Q: The target is Hcp, a type VI secretion system secreted protein from Gammaproteobacteria.

Target sequence: MALTMYMSLTGKKQGEIKGGCIQSHESKKDKILVYQMEQETTIPKNPHDGLPTGQRIHNPLIVIKGLDVASPKIFQAVCSGERFSNVTLDFWRITSDGIEEHYYTIQLEDAIIVNRRAYTPLTFQPENQSYMDMEEVSFSYSKIIHTYNDGNISAEDSWV

Starting minibinder: SRAEELYNRMKEIVERLKRAAPGELAPLMSEYHRLQRELVREGVYELIIKIEELHKAMWKAIQ

Co-folded model of the target and the binder:
Amino acid sequence: MALTMYMSLTGKKQGEIKGGCIQSHESKKDKILVYQMEQETTIPKNPHDGLPTGQRIHNPLIVIKGLDVASPKIFQAVCSGERFSNVTLDFWRITSDGIEEHYYTIQLEDAIIVNRRAYTPLTFQPENQSYMDMEEVSFSYSKIIHTYNDGNISAEDSWV
Amino acid sequence: SRAEELYNRMKEIVERLKRAAPGELAPLMSEYHRLQRELVREGVYELIIKIEELHKAMWKAIQ
């Protein structure tokens, strides 16, 4: 079962951008809580025969997070064009023994934020306000690294 | 053609990135990725195979 992801950001101008996670676990403390992630890698098809024809294309990585202590620095990074030496997403799951396990990691190197969108959910009844204010952040990157942590099984691809 | 127009707009963005102010990077690169998705959807083989070179040029331009 998938749990909340934890993101680490290191900007070339602002350094480490800490998030709002208050958990005392060293692997989670001060990280950015991420509720949804989407990353797509595709191989275009030849329209004449439908077979794969080109090299892979890595689309921007999109995260959805809550507005938190990192949000002003993320906004500044968009405005300044700040480069990130590291963007890391740590994926957690609950094992059959009921233990939380950091089982997967996605790391971006030489990344830049290409879109930031903040929004609040619509509510019809103010007393039923259970949703958080959200921030969508999209990263373009030149290198992506995938790691399955058990056995340190990894693969990487660089576009530059 | 539509695909050629998309490709040429992507090339223009790469040239503009060479002289872009830091605050222009996000919108220009966002538009580049939008055009790339549209170009892939057009399915024109001769242009799709050029995307890698153009993408490399984009990242070089913002060094």

A: All structures and binding outcomes here are computed predictions, not measurements.

Q: What happens with P22→V and H33→N in the binder's second helix? P22 grazes target C79, S80 and G81, while H33 rests on target P60 and hydrogen-bonds to S140.

A: Computed binding drops sharply, and no reliable pose emerges. Asparagine may be too small to replace the ring, though either substitution could be responsible.

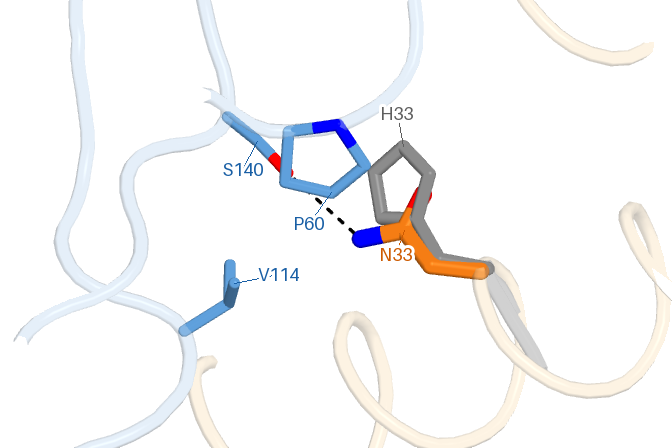
H33→N beside target P60, V114 and S140, with the old side chain gray, the new one orange and target residues blue. In every panel, a dashed line is a polar contact in that particular model; the text goes by what most predictions agree on, which may be fewer bonds.

Q: And K56→F with W59→D, in the third helix? K56 touches target W159, and W59 spreads across target D110, A111, S140 to S142 and V160.

A: This variant is predicted to bind far more weakly, with no clear placement. Aspartate probably leaves that broad surface uncovered and brings a like charge near target D110.

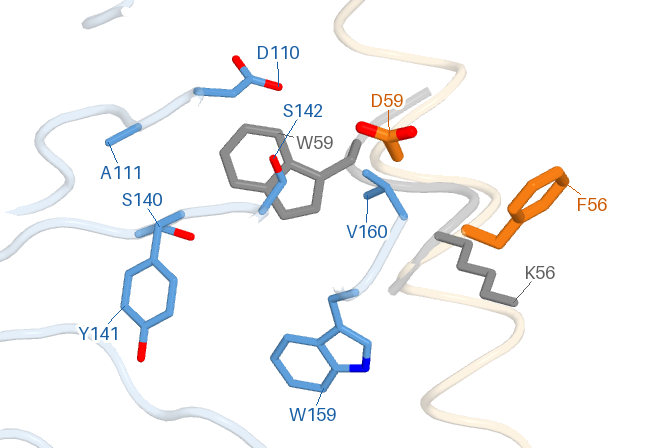
W59→D and K56→F, overlaid on the earlier pose, near target D110, Y141 and W159.

Q: What about A26→E and I62→K? A26, in the second helix, sits against target V114. I62, ending the third, lies along target R83 and shares a backbone hydrogen bond with it.

A: Predicted affinity decreases greatly, and the pose is uncertain. Glutamate may suit the nonpolar valine poorly, and lysine may repel the arginine.

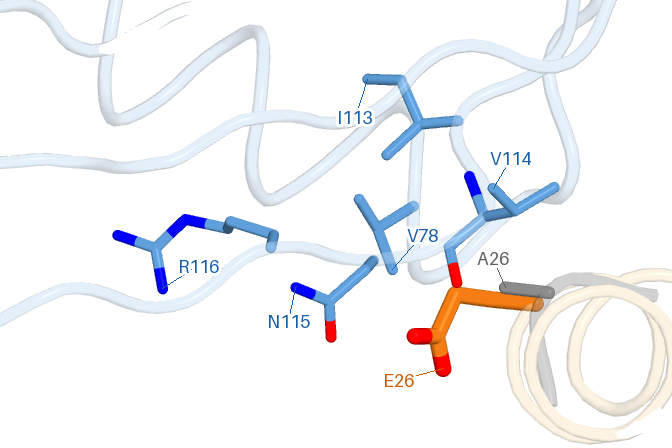
A26→E near target V78, V114 and R116.

Q: Suppose A26→D comes with E52→K? A26 meets target V114, while third-helix E52 touches target Q55 and forms a salt bridge with R56.

A: The modelled interaction gets much weaker, leaving no dependable structure. Both a charge against valine and a reversed charge facing arginine are plausible causes.

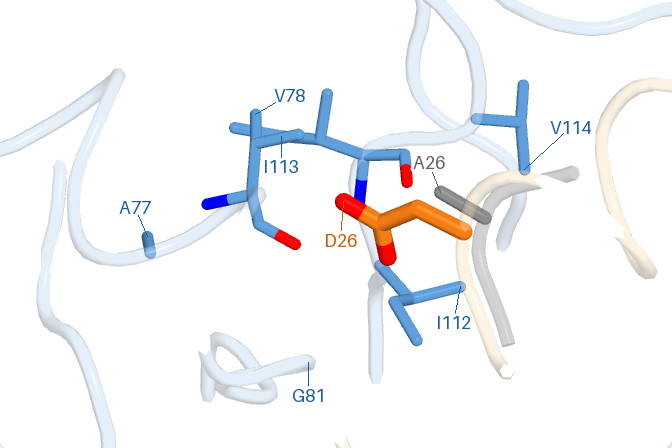
A26→D near target V78, I112 and V114.

Q: How do P22→I and H33→L fare, replacing the proline skimming target S80 and the histidine bonded to target S140?

A: They are predicted to weaken binding greatly, and the binder finds no settled position. Leucine cannot make that hydrogen bond, but losing the rigid proline may also matter.

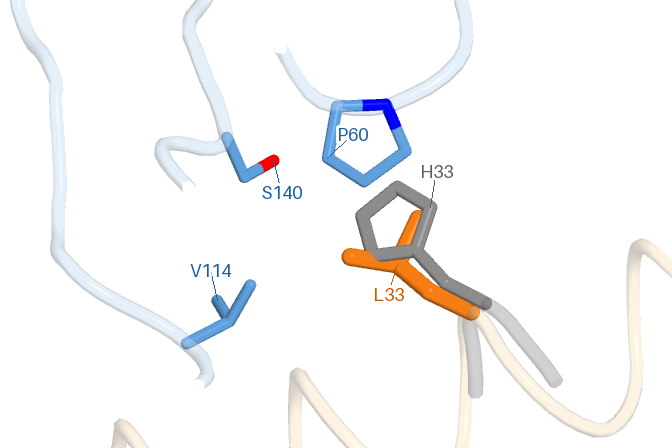
H33→L beside target P60, V114 and S140.

Q: What of H55→N and A57→E in the third helix? H55 leans on target W159, and A57 has no lasting target contact.

A: Computed binding goes up, so this variant replaces the starting design as the incumbent. N55 still touches target W159, and binder E52 and W59 now join it. The smaller residue may let its neighbors approach, though E57 could contribute.

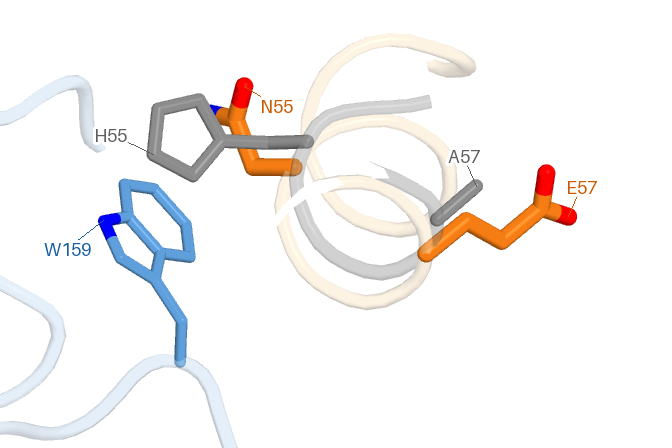
H55→N and A57→E with target W159.

Q: On that background, what do H33→Y and E52→L do? H33 contacts target P60 and S140, and E52 contacts target R56 and W159.

A: Predicted affinity decreases. Y33 keeps histidine's contacts and adds target V114, but L52 touches only target Q55. Other contacts come and go, so the missing salt bridge is just one possible cause.

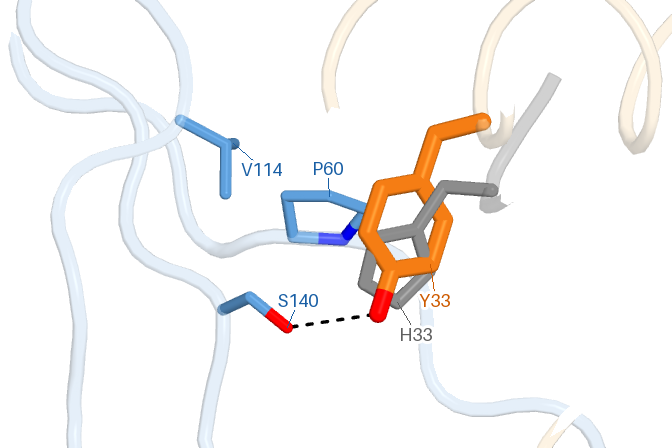
H33→Y beside target P60, V114 and S140.

Q: And A26→N, at the contact with target V114, plus E52→K, at the salt bridge to target R56?

A: The pair is predicted to bind much more weakly, without a trustworthy pose. Even neutral asparagine may crowd the valine, but the charge reversal could suffice.

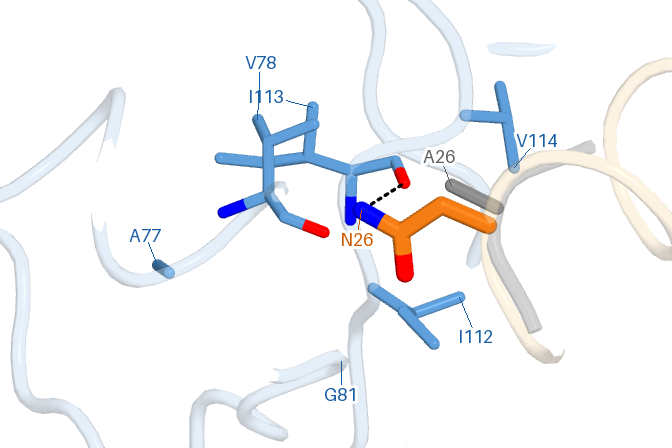
A26→N near target V78, I112 and V114.

Q: What about A26→L with Q63→H? A26 adjoins target V114, and the terminal Q63 only brushes target R83 and D110.

A: Computed binding falls steeply, and the docking is unresolved. Since Q63 is peripheral, the likelier explanation is that position 26 lacks room even for a larger nonpolar residue.

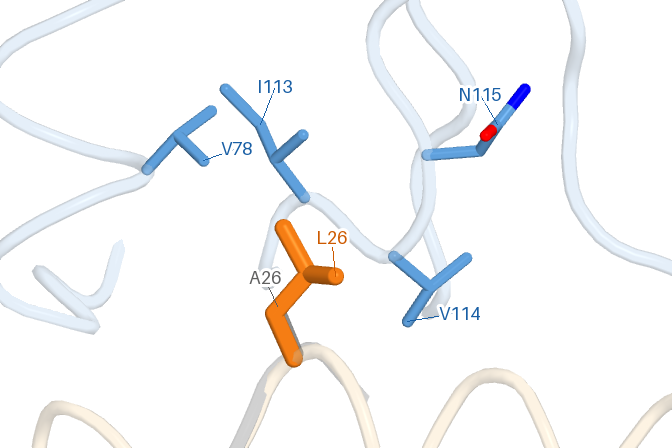
A26→L near target V78, I113 and V114.

Q: How about Y45→S and I48→T, early in the third helix? Y45 rests on T53 and I48 on P44, both target loop residues.

A: The modelled interaction gets stronger, and both substitutions enter the incumbent. Those contacts persist, T48 hydrogen-bonds to the side chain and backbone of target T53, and binder E52 gains a hydrogen bond to target Q55. Threonine's hydroxyl plausibly helps by pairing with the loop's polar groups, although its effect is not isolated.

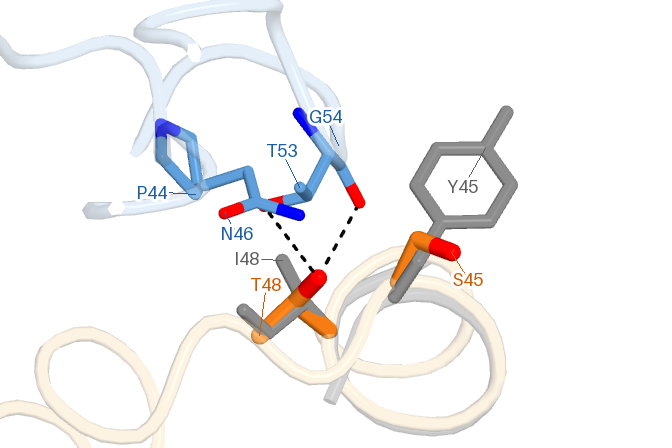
I48→T and Y45→S near target P44, N46 and T53.

Q: What follows from H33→Y with E52→P? H33 meets target P60 and S140, while E52 now engages target Q55, R56 and W159.

A: Predicted affinity decreases sharply. Y33 retains the bond to target S140, but P52 touches only target Q55, and the binder shifts, shedding contacts with target P44 and N59. Proline probably distorts the helix besides removing polar bonds.

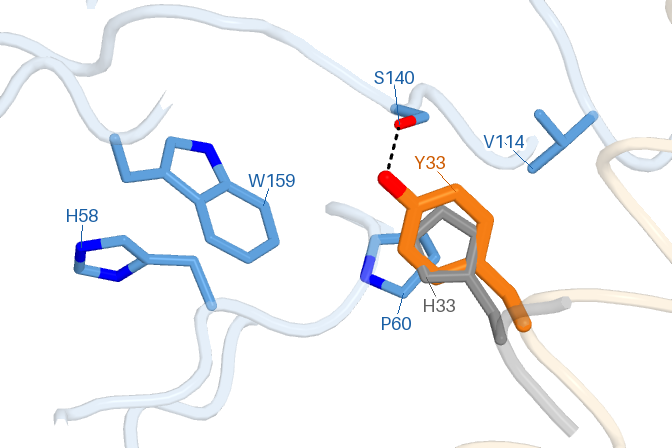
H33→Y near target H58, P60 and S140.

Q: And P22→H with I49→A? P22 lightly contacts target S80 and G81, and third-helix I49 skims target T53 and G54.

A: Computed binding goes down. Both replacements remain marginal contacts, with H22 also nearing target K13. Binder R37 leaves target N59, and binder T48 loses its bond to the target T53 backbone, suggesting an indirect effect.

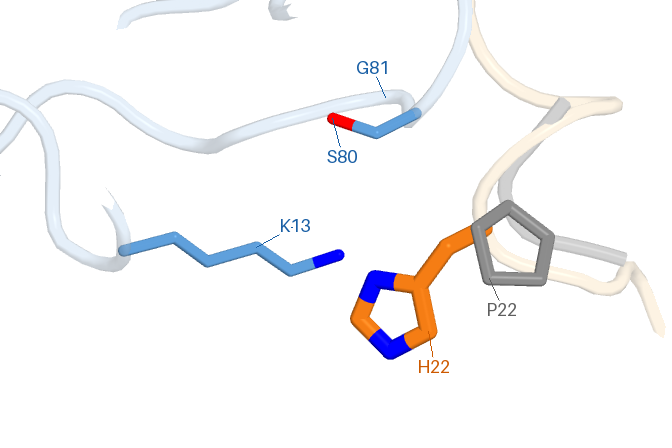
P22→H near target K13, S80 and G81.

Q: What about A26→K and I62→V, where the old residues lie against target V114 and R83, respectively?

A: They are predicted to weaken binding severely, and no convincing complex forms. A long lysine would fit the idea of crowding at position 26, though V62 may share the blame.

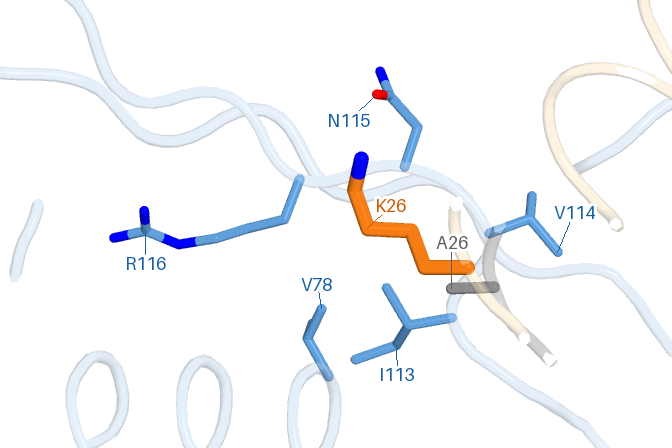
A26→K near target V114, N115 and R116.

Q: Suppose I62→V accompanies E52→L instead? I62 lies on target R83, and E52 contacts target Q55, R56 and W159.

A: The modelled interaction gets far weaker. L52 touches target Q55 and W159 without polar bonds, while V62 keeps the backbone bond to target R83 but loses the packing. The two losses probably add up.

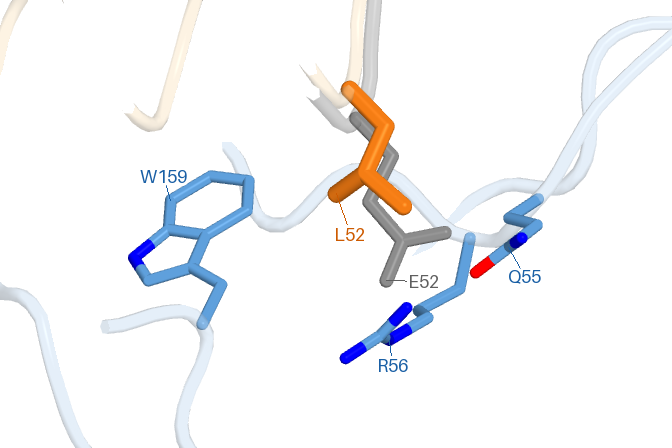
E52→L beside target Q55, R56 and W159.

Q: How do R37→K and S45→A compare? R37, in the second helix, touches target N59, and S45 touches target T53.

A: Predicted affinity is essentially unchanged, so the incumbent stays. K37 only grazes target E40 and N59, and A45 still meets target T53. Neither the arginine nor serine's hydroxyl seems essential.

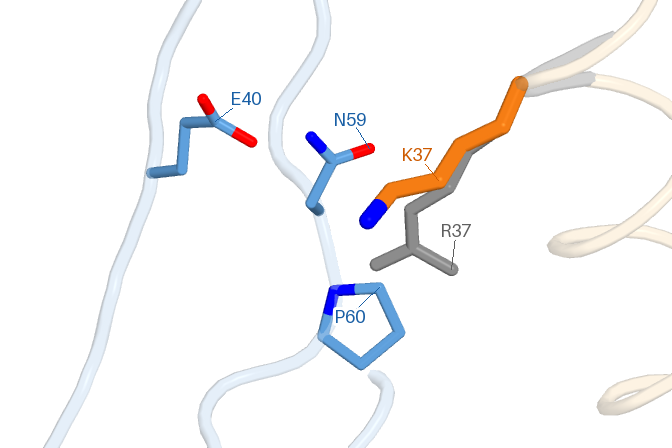
R37→K near target E40, N59 and P60.

Q: And R37→D with K56→F, replacing the residues against target N59 and W159, respectively?

A: Computed binding goes down greatly, with no reliable geometry to inspect. Aspartate might repel target E40, or phenylalanine might fit poorly. Both F56 variants fare badly, but neither isolates it.

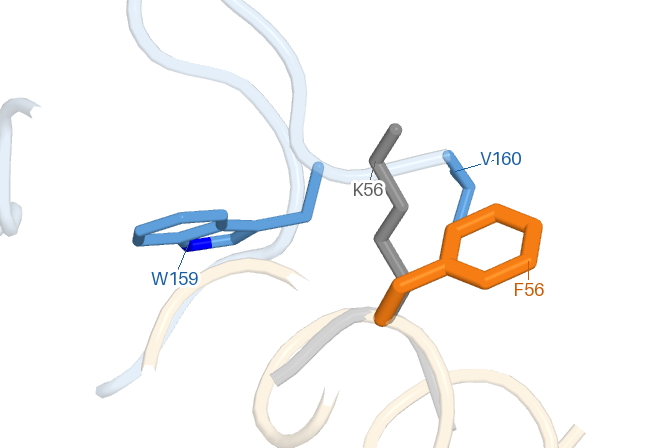
K56→F beside target W159 and V160.

Q: What about H33→F and W59→Y? H33 hydrogen-bonds to target S140, and W59 covers target D110, S140 to S142 and W159.

A: This variant is predicted to bind more weakly. F33 rests on target P60 and S140 without the hydrogen bond. Y59 bonds to target S140 and the Y141 backbone and reaches V160, but leaves D110, S142 and W159. Its new bonds apparently cannot offset the combined losses.

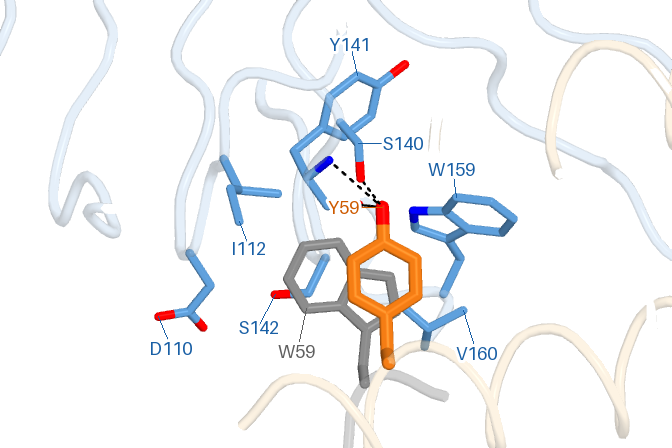
W59→Y near target D110, S140, Y141 and V160.

Q: What happens with H33→Y and E52→Q? H33 sits on target P60 and S140, and E52 bonds to target Q55 and R56 while touching W159.

A: Predicted affinity increases, making this the incumbent. Y33 preserves histidine's contacts. Q52 gives up the salt bridge but lies against target Q55 and W159, hydrogen-bonding to the latter's backbone, and binder W59 gains a bond to target D110. Since Y33 also appears in losing variants, a helix-compatible polar residue at 52 seems important, even without a charge.

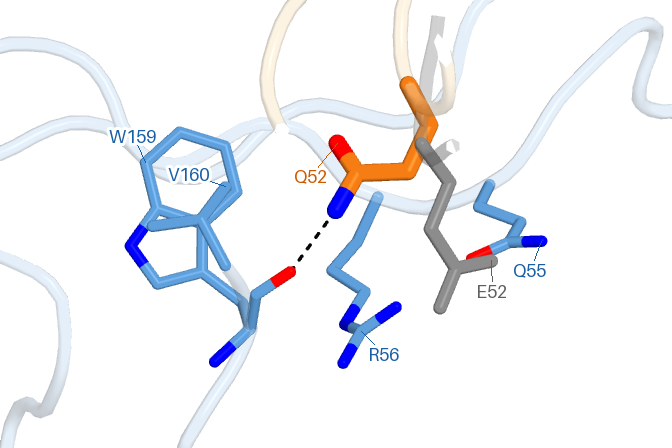
E52→Q beside target Q55, R56 and W159.

Q: And A26→F with S30→L, a helical turn apart? A26 abuts target V114, and S30 brushes target V114 and N115.

A: The modelled interaction gets much weaker, and the binder cannot be placed with confidence. The added bulk probably holds the second helix off the target strand.

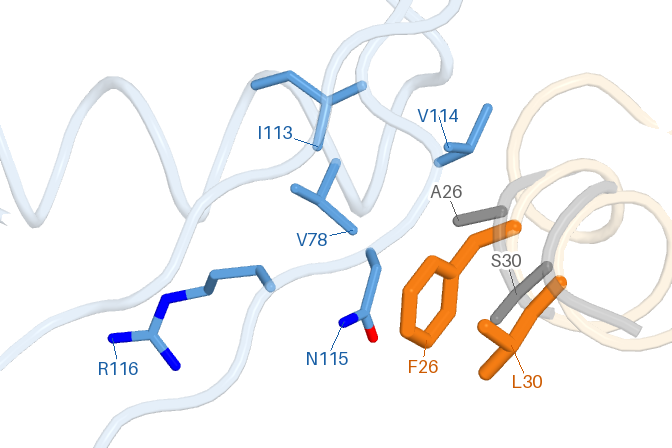
A26→F and S30→L near target I113, V114 and N115.

Q: Which design is best overall?

A: The incumbent carrying H33→Y, Y45→S, I48→T, E52→Q, H55→N and A57→E, which is predicted to bind far more tightly than the start, in a confident pose.

Final sequence: SRAEELYNRMKEIVERLKRAAPGELAPLMSEYYRLQRELVREGVSELTIKIQELNKEMWKAIQ

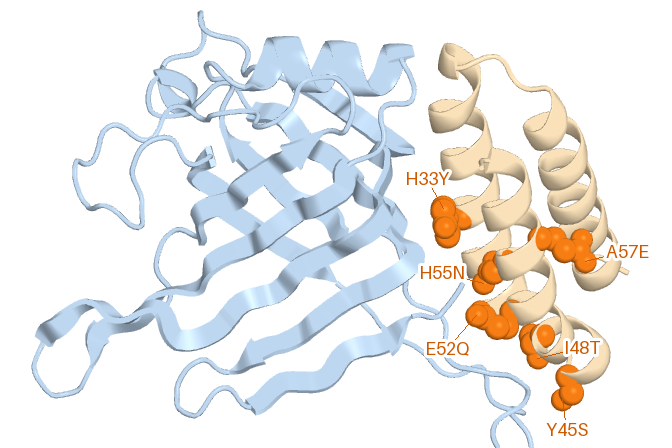
The final complex, with the target pale blue, the binder pale orange and side chains differing from the start as orange spheres.

Q: What does this target want from a binder?

A: The predictions favor close nonpolar packing on target I112 and V114, supplied by binder L25, M29 and a small A26, plus a hydrogen-bonding ring at binder position 33 for target P60 and S140. Along the third helix, they favor threonine at 48 for target T53, with a small residue at 45, glutamine at 52 for target Q55 and W159, tryptophan at 59 across target D110 and S140 to S142, and isoleucine at 62 along target R83.

They disfavor larger residues at binder position 26, leucine, proline or lysine at 52, phenylalanine at 56, and replacing P22, W59 or I62. Because every variant pairs two substitutions, these individual preferences remain inferences.